Side-chain requirements for a minibinder against 4-oxalomesaconate hydratase

The site on bacterial 4-oxalomesaconate hydratase poses a problem of mixed chemistry. Nonpolar methionine, isoleucine and proline side chains lie among charged ones, so a binder must cover oily surface without stranding a charge away from water. Every statement about binding here rests on computation rather than experiment, and the structures are likewise models.

Target sequence: MDKKKSLVVIAAHTGDYVWRCAGAIALHAELGWRVSVICLSYGERGEAAKLFAEPGMTQPRAREMRKIEAEKAAKVLGADIHFFDGDDYCLHTDEAMLDRAVAILRDLQADVILTHTRDDPGNIDHEVAARFALEARMSSQAVGRSGGTAIGAPHLHGMTIGAPQVYSFEPHQSELCSFKPDTLLDITSVWEKKWAAIQCIPSQPLMWDYYRNMAIQRGAVARGRPKYAEAFQRLFPSTVNELPT

Starting binder, 71 residues: SLPAEDREEILRLFIEAAVEDDGGDDREALESFIRIIRRYLDIMPEDLPDEEARRMKRRLEEYIERVLREH

Predicted complex (target, then binder):
């Protein structure tokens, strides 16, 4: 068993991976997967807007606080984290960001990608991140795409990837996002890690109870009624040798 | 749950970031930023045992007072 499986999260803002899929991250890290998080921006303009209620707050200060929170949360969960330093509240991506993402996906030989729903009228940055994740996935499969380095990258790091499954993690308001979950992940065994990661983010304290309650609700409707679950929607069909129960 | 020492470290790093910013010479801006951090002292220990929460708050307040004296 030489190759670990790998999970890559591509999120618009630093809080997103904690709220939406910290249970999946912690669970797969405990299963021995390599887990990496890509944050395209820090969310300092929109998601941390309450920080600007104080006269001493600046964008650089808010950005640094968000980075500290995200680094601590990723450590709690057992994931590596990468910051692409984009600007939120009109997030834009470019070729350099795409090359970085391709290099990460190829280095990990990503088996699964988690990202936002493609529809999110409440936050357009999430739609940008979802499209970017698909662009990075497609580009990582392309033999002619260098990923910011020539094809001569090491065989474990520069090789194209297969066709990783992509799941959308549950948005803040699922009813706005065409979110139809087809996968409920029992995260009860790692709930304390998710809760600890949430507690790394004092800049959005109102989100703590919101996402705890969401996990409880998803557990309540899941088969077996685990205490906590996370919901996901596949983007691509799964190929299986027998129908799962 | 996040251990108390990790919660304390997050808040210390926030203060250090504020001090290292060029605004560290601006006493009013630093005091405004510290007011935000003090609000977090009410949030961060919420589910800690009471004695542990009080110790964490005391250590951070002592650190804040030292930072303010030195700036």
């Amino acid at each position: 068993m030489d190759k670990k499986k790998s999970l890559v999260v591509i999120a618009a803002h630093t809080g997103d991976y904690v709220w939406r899929c910290a249970g999946a991250i912690a669970l797969h890290a405990e299963l021995g997967w390599r887990v990496s998080v890509i944050c395209l921006s820090y969310g300092e303009r929109g998601e941390a807007a309450k920080l600007f209620a104080e006269p001493g707050m600046t964008q650089p200060r808010a950005r640094e606080m968000r980075k500290i929170e995200a680094e601590k949360a990723a450590k709690v969960l057992g994931a590596d984290i990468h910051f692409f330093d984009g600007d939120d509240y009109c997030l834009h991506t470019d070729e350099a960001m795409l090359d970085r993402a391709v290099a990460i996906l190829r280095d990990l030989q990503a088996d699964v990608i988690l990202t936002h729903t493609r529809d999110d009228p409440g936050n357009i940055d999430h739609e940008v991140a979802a499209r970017f994740a698909l662009e990075a996935r497609m580009s990582s499969q392309a033999v002619g795409r260098s990923g910011g380095t020539a094809i001569g990258a090491p065989h474990l790091h520069g090789m194209t990837i297969g066709a990783p499954q992509v799941y959308s993690f549950e948005p803040h308001q699922s009813e706005l996002c065409s979110f139809k979950p087809d996968t409920l992940l029992d995260i009860t065994s790692v709930w304390e890690k998710k809760w600890a990661a949430i507690q790394c983010i004092p800049s959005q304290p109102l989100m703590w109870d919101y996402y705890r309650n969401m996990a409880i609700q998803r557990g309540a409707v899941a088969r077996g009624r685990p205490k906590y679950a996370e919901a996901f929607q596949r983007l691509f069909p799964s190929t299986v040798n027998e129908l799962p129960t | 749950s996040l251990p108390a020492e990790d919660r304390e470290e997050i808040l210390r790093l926030f203060i250090e970031a504020a001090v290292e910013d060029d605004g560290g010479d601006d006493r009013e801006a630093l005091e405004s930023f510290i007011r935000i951090i003090r609000r977090y002292l009410d949030i961060m220990p919420e589910d800690l045992p009471d004695e542990e929460a009080r110790r964490m708050k005391r250590r951070l307040e002592e650190y804040i007072e030292r930072v303010l004296r030195e700036h």

The binder meets the site with its first two helices and the adjoining loops. Each trial mutates the baseline, meaning the best design up to that point.

Trial 1 changes D to I at position 6, a first-helix residue with no consistent target contact. Predicted binding by the variant trails that of the baseline by a wide margin. The variant has no reliable placement on the target, and no lost contact accounts for this.

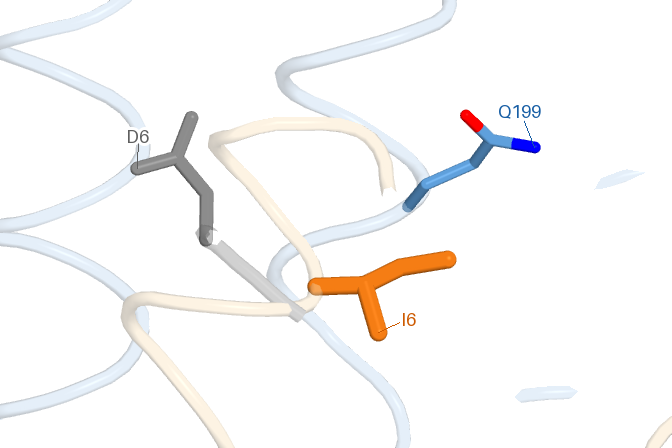
D to I at position 6, overlaid on the baseline pose near target Q199, with the old side chain gray, the new one orange and target residues blue. The close-ups each come from a single predicted structure, whose polar contacts are dashed; the discussion ignores those that don't recur across predictions.

Trial 2 combines E to A at position 9 with D to E at position 21. E9 forms a salt bridge with target K72, and the loop residue D21 forms one with target R61. The variant is predicted to be a much weaker binder than the baseline. No dependable pose emerges. Alanine removes a charge and glutamate extends the reach of another, so either mutation could disrupt an ion pair.

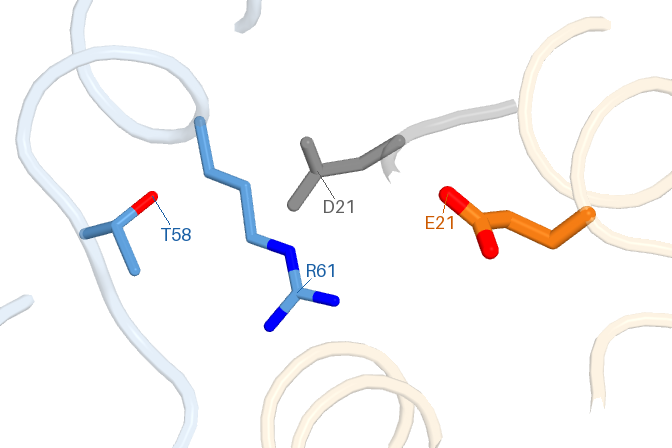
D to E at position 21, overlaid on the baseline pose beside target T58 and R61.

Trial 3 changes F to R at position 14, whose ring rests against target M65, I68, E69 and P202. Of variant and baseline, the variant is by far the weaker predicted binder. Its placement is uncertain, probably because this largely nonpolar patch accommodates a charge poorly.

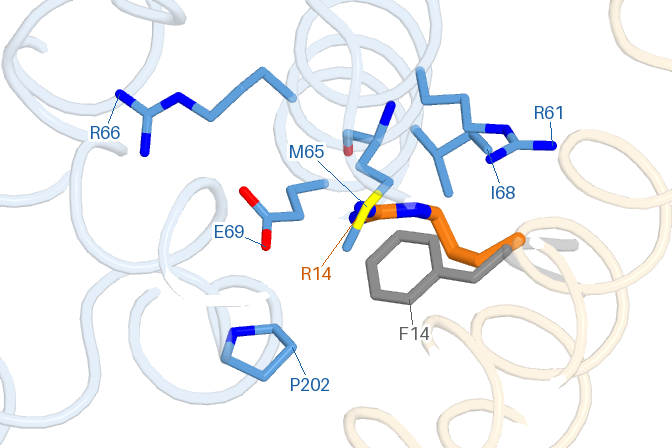
F to R at position 14, overlaid on the baseline pose among target M65, I68, E69 and P202.

Trial 4 changes E to R at position 46, a second-helix residue with no lasting target contact. The mutation increases predicted affinity and enters the baseline. R46 lies against target W208 and pairs with D209, which plausibly outweighs repulsion from the target's nearby R212.

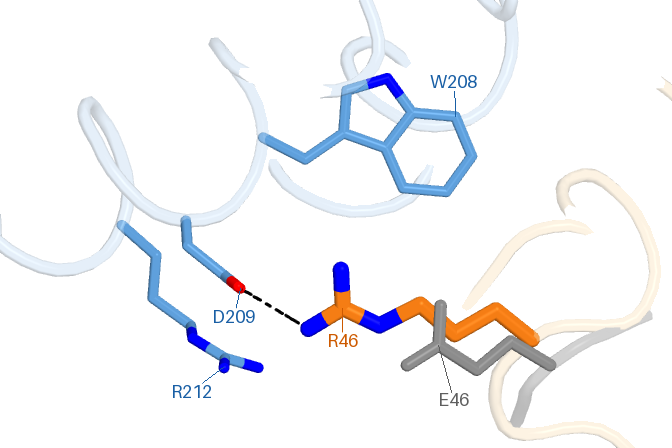
E to R at position 46, with target W208, D209 and R212.

Trial 5 changes L to I at position 2, in the N-terminal loop. L2 nestles against target A196, Q199 and C200, and its backbone hydrogen-bonds to Q199. The variant's computed affinity comes out far behind the baseline, with no trustworthy pose. Both residues are equally sized and nonpolar, which suggests that leucine's shape matters.

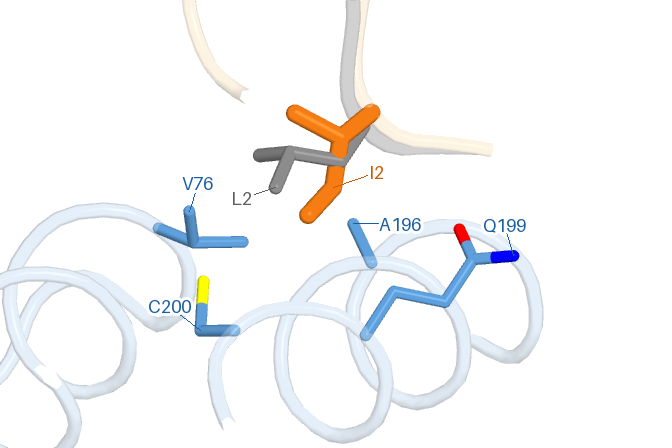
L to I at position 2, with target V76, A196, Q199 and C200.

Trial 6 pairs F to Y at position 14 with Y to L at position 40. F14 occupies the patch around target M65 and I68, while Y40 leans on target P202 and S203. The modelling suggests that these mutations render the binder much less potent. No pose is well defined. Burying a hydroxyl at position 14 may be costly, but the two effects are not separated.

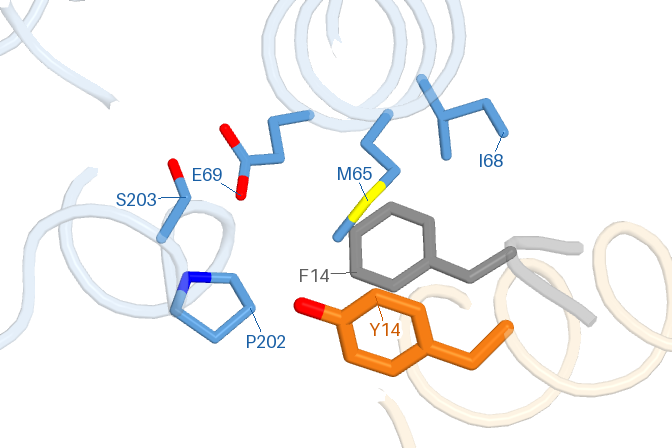
F to Y at position 14, overlaid on the baseline pose among target M65, I68, E69, P202 and S203.

Trial 7 makes E to R at position 9 and R to D at position 39. The original residues form salt bridges with target K72 and E54, respectively. Predicted binding falls far short of the baseline's, and the variant finds no convincing orientation. Each reversal would bring like charges together, so either or both may be responsible.

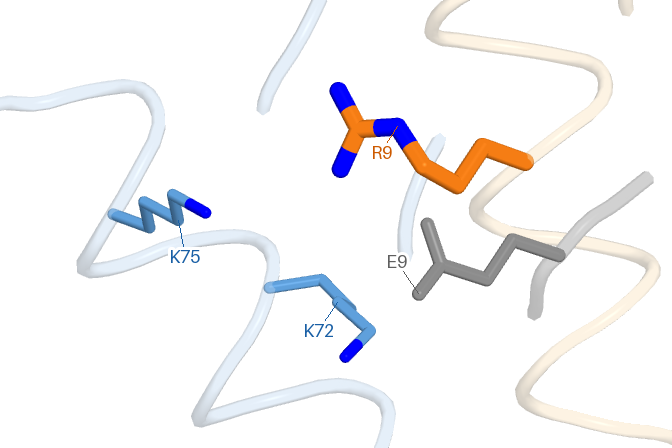
E to R at position 9, with target K72 and K75.

Trial 8 changes L to K at position 2, replacing the side chain that covers target A196, Q199 and C200. The variant is expected to be a far weaker binder than the baseline. Its pose is again unresolved. Taken with the isoleucine result, this suggests that the spot selects for leucine's particular nonpolar shape.

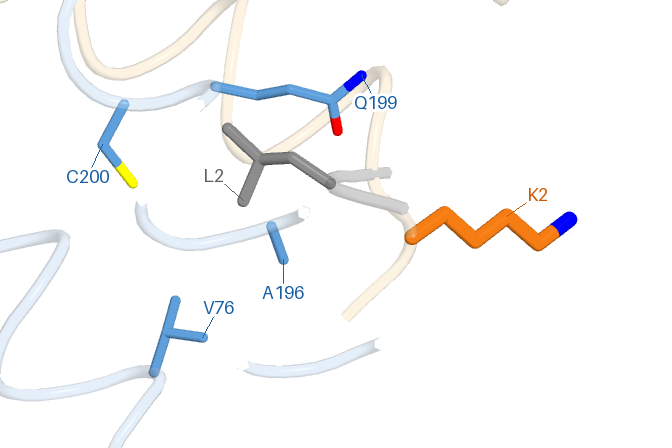
L to K at position 2, overlaid on the baseline pose near target V76, A196, Q199 and C200.

Trial 9 changes A to N at position 29, in the second helix, where alanine only grazes target G56 and R61. The variant is the stronger predicted binder and becomes the baseline. N29 itself merely brushes target P55, G56 and R61, but binder A18 now contacts R61 and binder D25 forms a salt bridge with it. The benefit may therefore be indirect, through a local adjustment around that arginine.

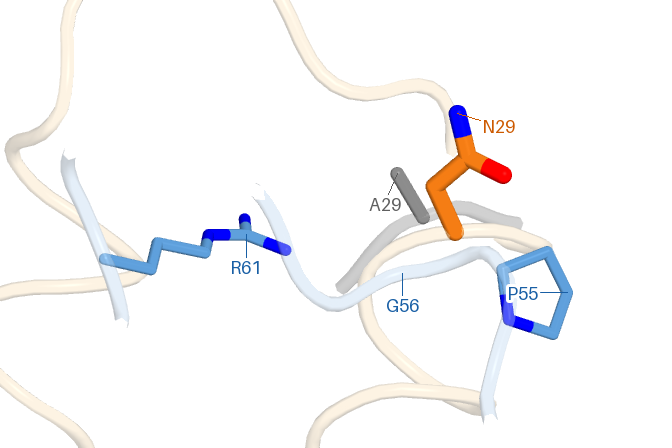
A to N at position 29, with target P55, G56 and R61.

Trial 10 combines D to Y at position 25 with F to Q at position 33. D25 pairs with target R61 from a loop, and F33 covers target M57, R61 and M65. The mutations decrease predicted affinity. Y25 makes no stable contact, and Q33 only skims M57 and R61. Binder N29 gains a hydrogen bond to R61, which apparently does not make up for the lost ion pair and nonpolar cover.

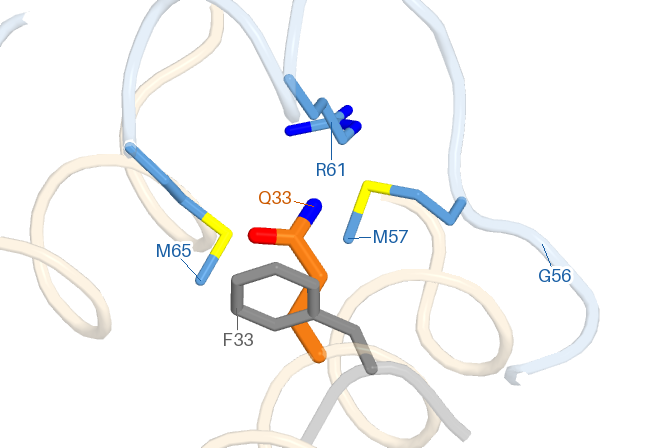
F to Q at position 33, with target G56, M57, R61 and M65.

Trial 11 makes A to F at position 18 and F to L at position 33. A18 touches target R61 and hydrogen-bonds to it through the backbone, while F33 lies over target M57, R61 and M65. Computed affinity comes out ahead of the baseline, and both mutations are retained. F18 keeps the hydrogen bond and reaches M57 and M65, and L33 settles against G56, M57 and R61. The smaller leucine may make room for the new ring, although neither mutation is tested alone.

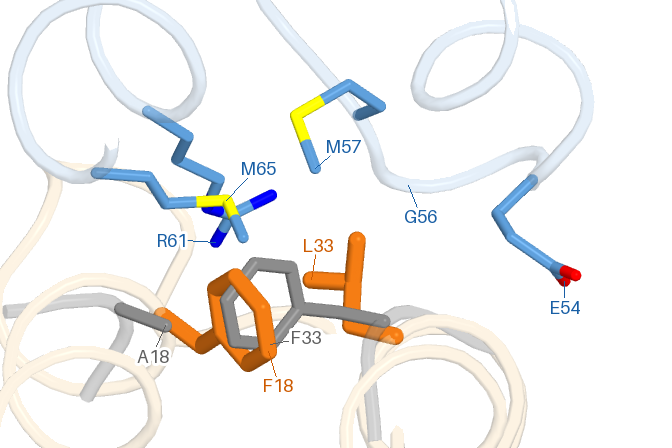
A to F at position 18 and F to L at position 33, with target E54, G56, M57, R61 and M65.

Trial 12 changes I to M at position 10, a first-helix residue seated against target K72 and C200. The mutation is predicted to make the binder far less potent. M10 keeps both partners and adds target E69, while binder M44 loses target W208. The contacts do not readily explain so large a drop, though methionine's flexibility may contribute.

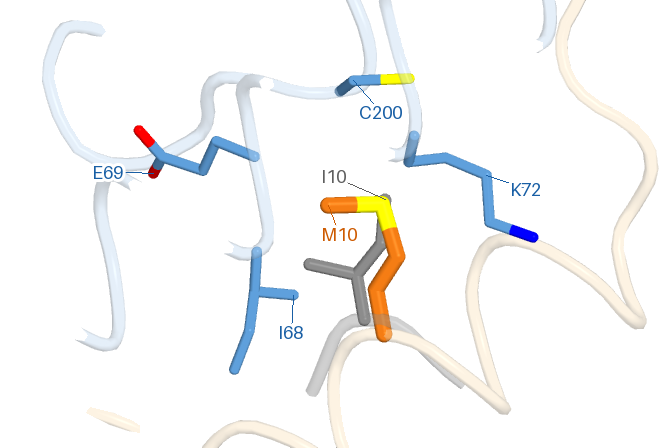
I to M at position 10, with target I68, E69, K72 and C200.

Trial 13 applies D to I at position 6 to the current baseline, where D6 still has no persistent partner. Predicted binding lags far behind the baseline. This time a pose is obtained, but it is shifted. I6 contacts target A196 and C200, binder L2 loses A196 and its hydrogen bond to Q199, and binder S1 loses its bond to target E192. Isoleucine may compete for the surface that L2 uses, which could also explain trial 1.

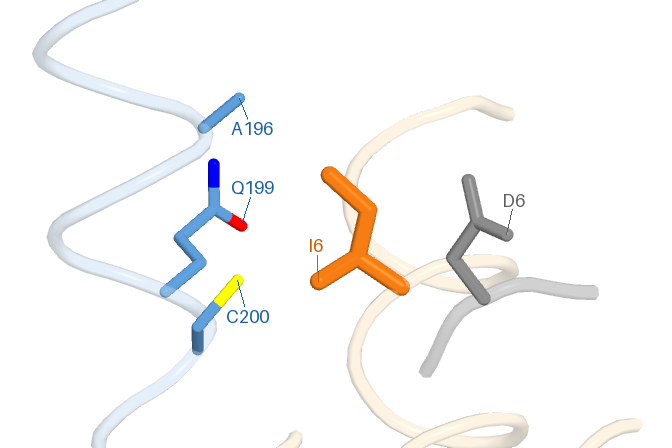
D to I at position 6, with target A196, Q199 and C200.

Trial 14 combines L to D at position 13 with P to V at position 45. L13 touches target I68, and P45, in the second helix, has no regular target contact. The variant is a stronger predicted binder than the baseline and replaces it. D13 still touches I68, and V45 stays off the target. Binder Y40 regains contact with target M65, while binder R46 moves away from both target D209 and R212. These contacts leave the gain unexplained, though removing a proline may steady the helix.

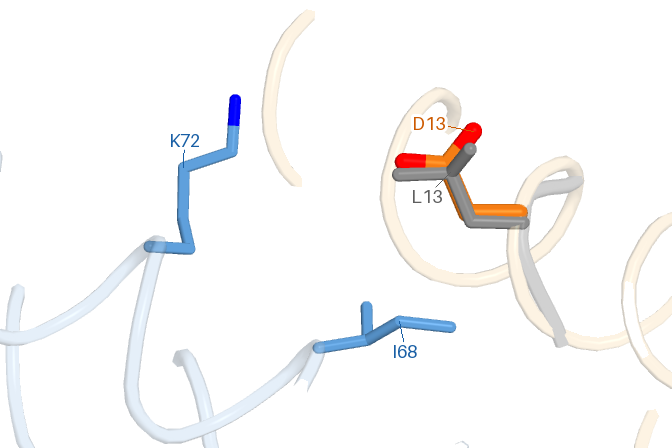
L to D at position 13, with target I68 and K72.

Trial 15 makes I to L at position 36 and Y to L at position 40. I36 rests on target L51 and E54, and Y40 on target M65, P202 and S203. The variant is predicted to bind about as well as the baseline, which stays unchanged. L36 keeps the same partners, L40 retains only P202, and binder R35 loses its salt bridge to E54. Tolerance of L40 here points toward the position 14 mutation as the problem in trial 6, although the backgrounds differ.

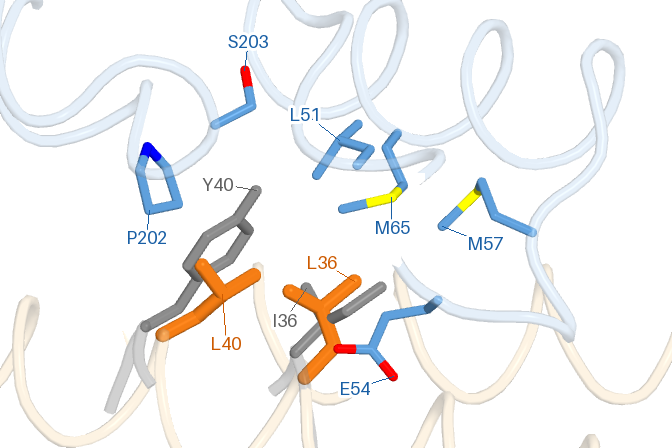
I to L at position 36 and Y to L at position 40, with target L51, E54, M57, M65, P202 and S203.

Trial 16 pairs F to K at position 14 with S to T at position 32. F14 sits among target M65, I68, E69 and P202, and S32 touches target P55. The mutations sharply decrease predicted affinity. K14 forms a salt bridge with E69 and a hydrogen bond to the M65 backbone but loses P202, and T32 moves to target E54. Binder A17 and F18 also lose contacts. The new polar bonds probably cannot replace the ring's packing, though T32 may contribute to the loss.

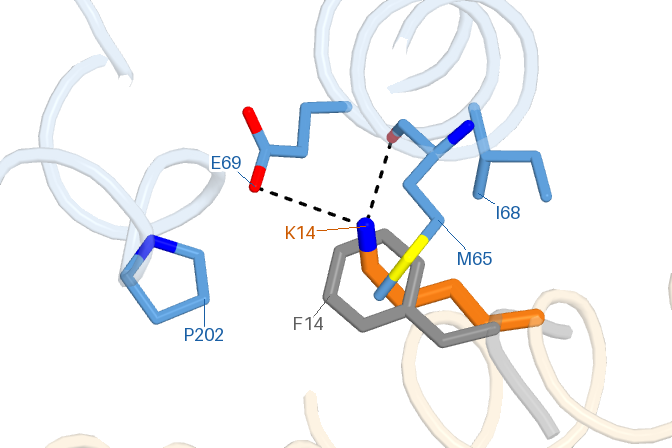
F to K at position 14, with target M65, I68, E69 and P202.

The best design overall comes from trial 14 and carries F18, N29, L33, V45, R46 and D13. It is predicted to bind far better than the starting binder, with a confidently modelled interface.

Final sequence: SLPAEDREEILRDFIEAFVEDDGGDDRENLESLIRIIRRYLDIMVRDLPDEEARRMKRRLEEYIERVLREH

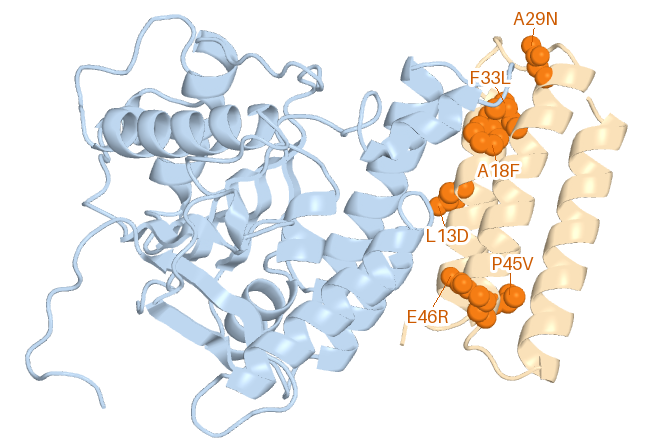
The final complex, with the target pale blue, the binder pale orange and side chains that differ from the start as orange spheres.

Against this target, the predictions favor a closely fitted nonpolar core: leucine at binder position 2 by target A196 and C200, isoleucine at 10 by K72 and C200, and phenylalanine at 14 among M65, I68 and P202. F18 and L33 together suit the surface around target M57 and R61, with asparagine favored nearby at 29. Binder positions 36 and 40 jointly tolerate leucine.

Around that core, the predictions favor complementary charges: binder D6 and E9 facing target K72, D21 facing R61, and R39 facing E54, although the last three are tested only in paired mutations. Arginine is preferred to glutamate at 46, though its salt bridge does not persist in the final design. The changes to avoid are added polarity at position 14, isoleucine at 6, reversed charges at the salt bridges, and even conservative replacements at 2 and 10.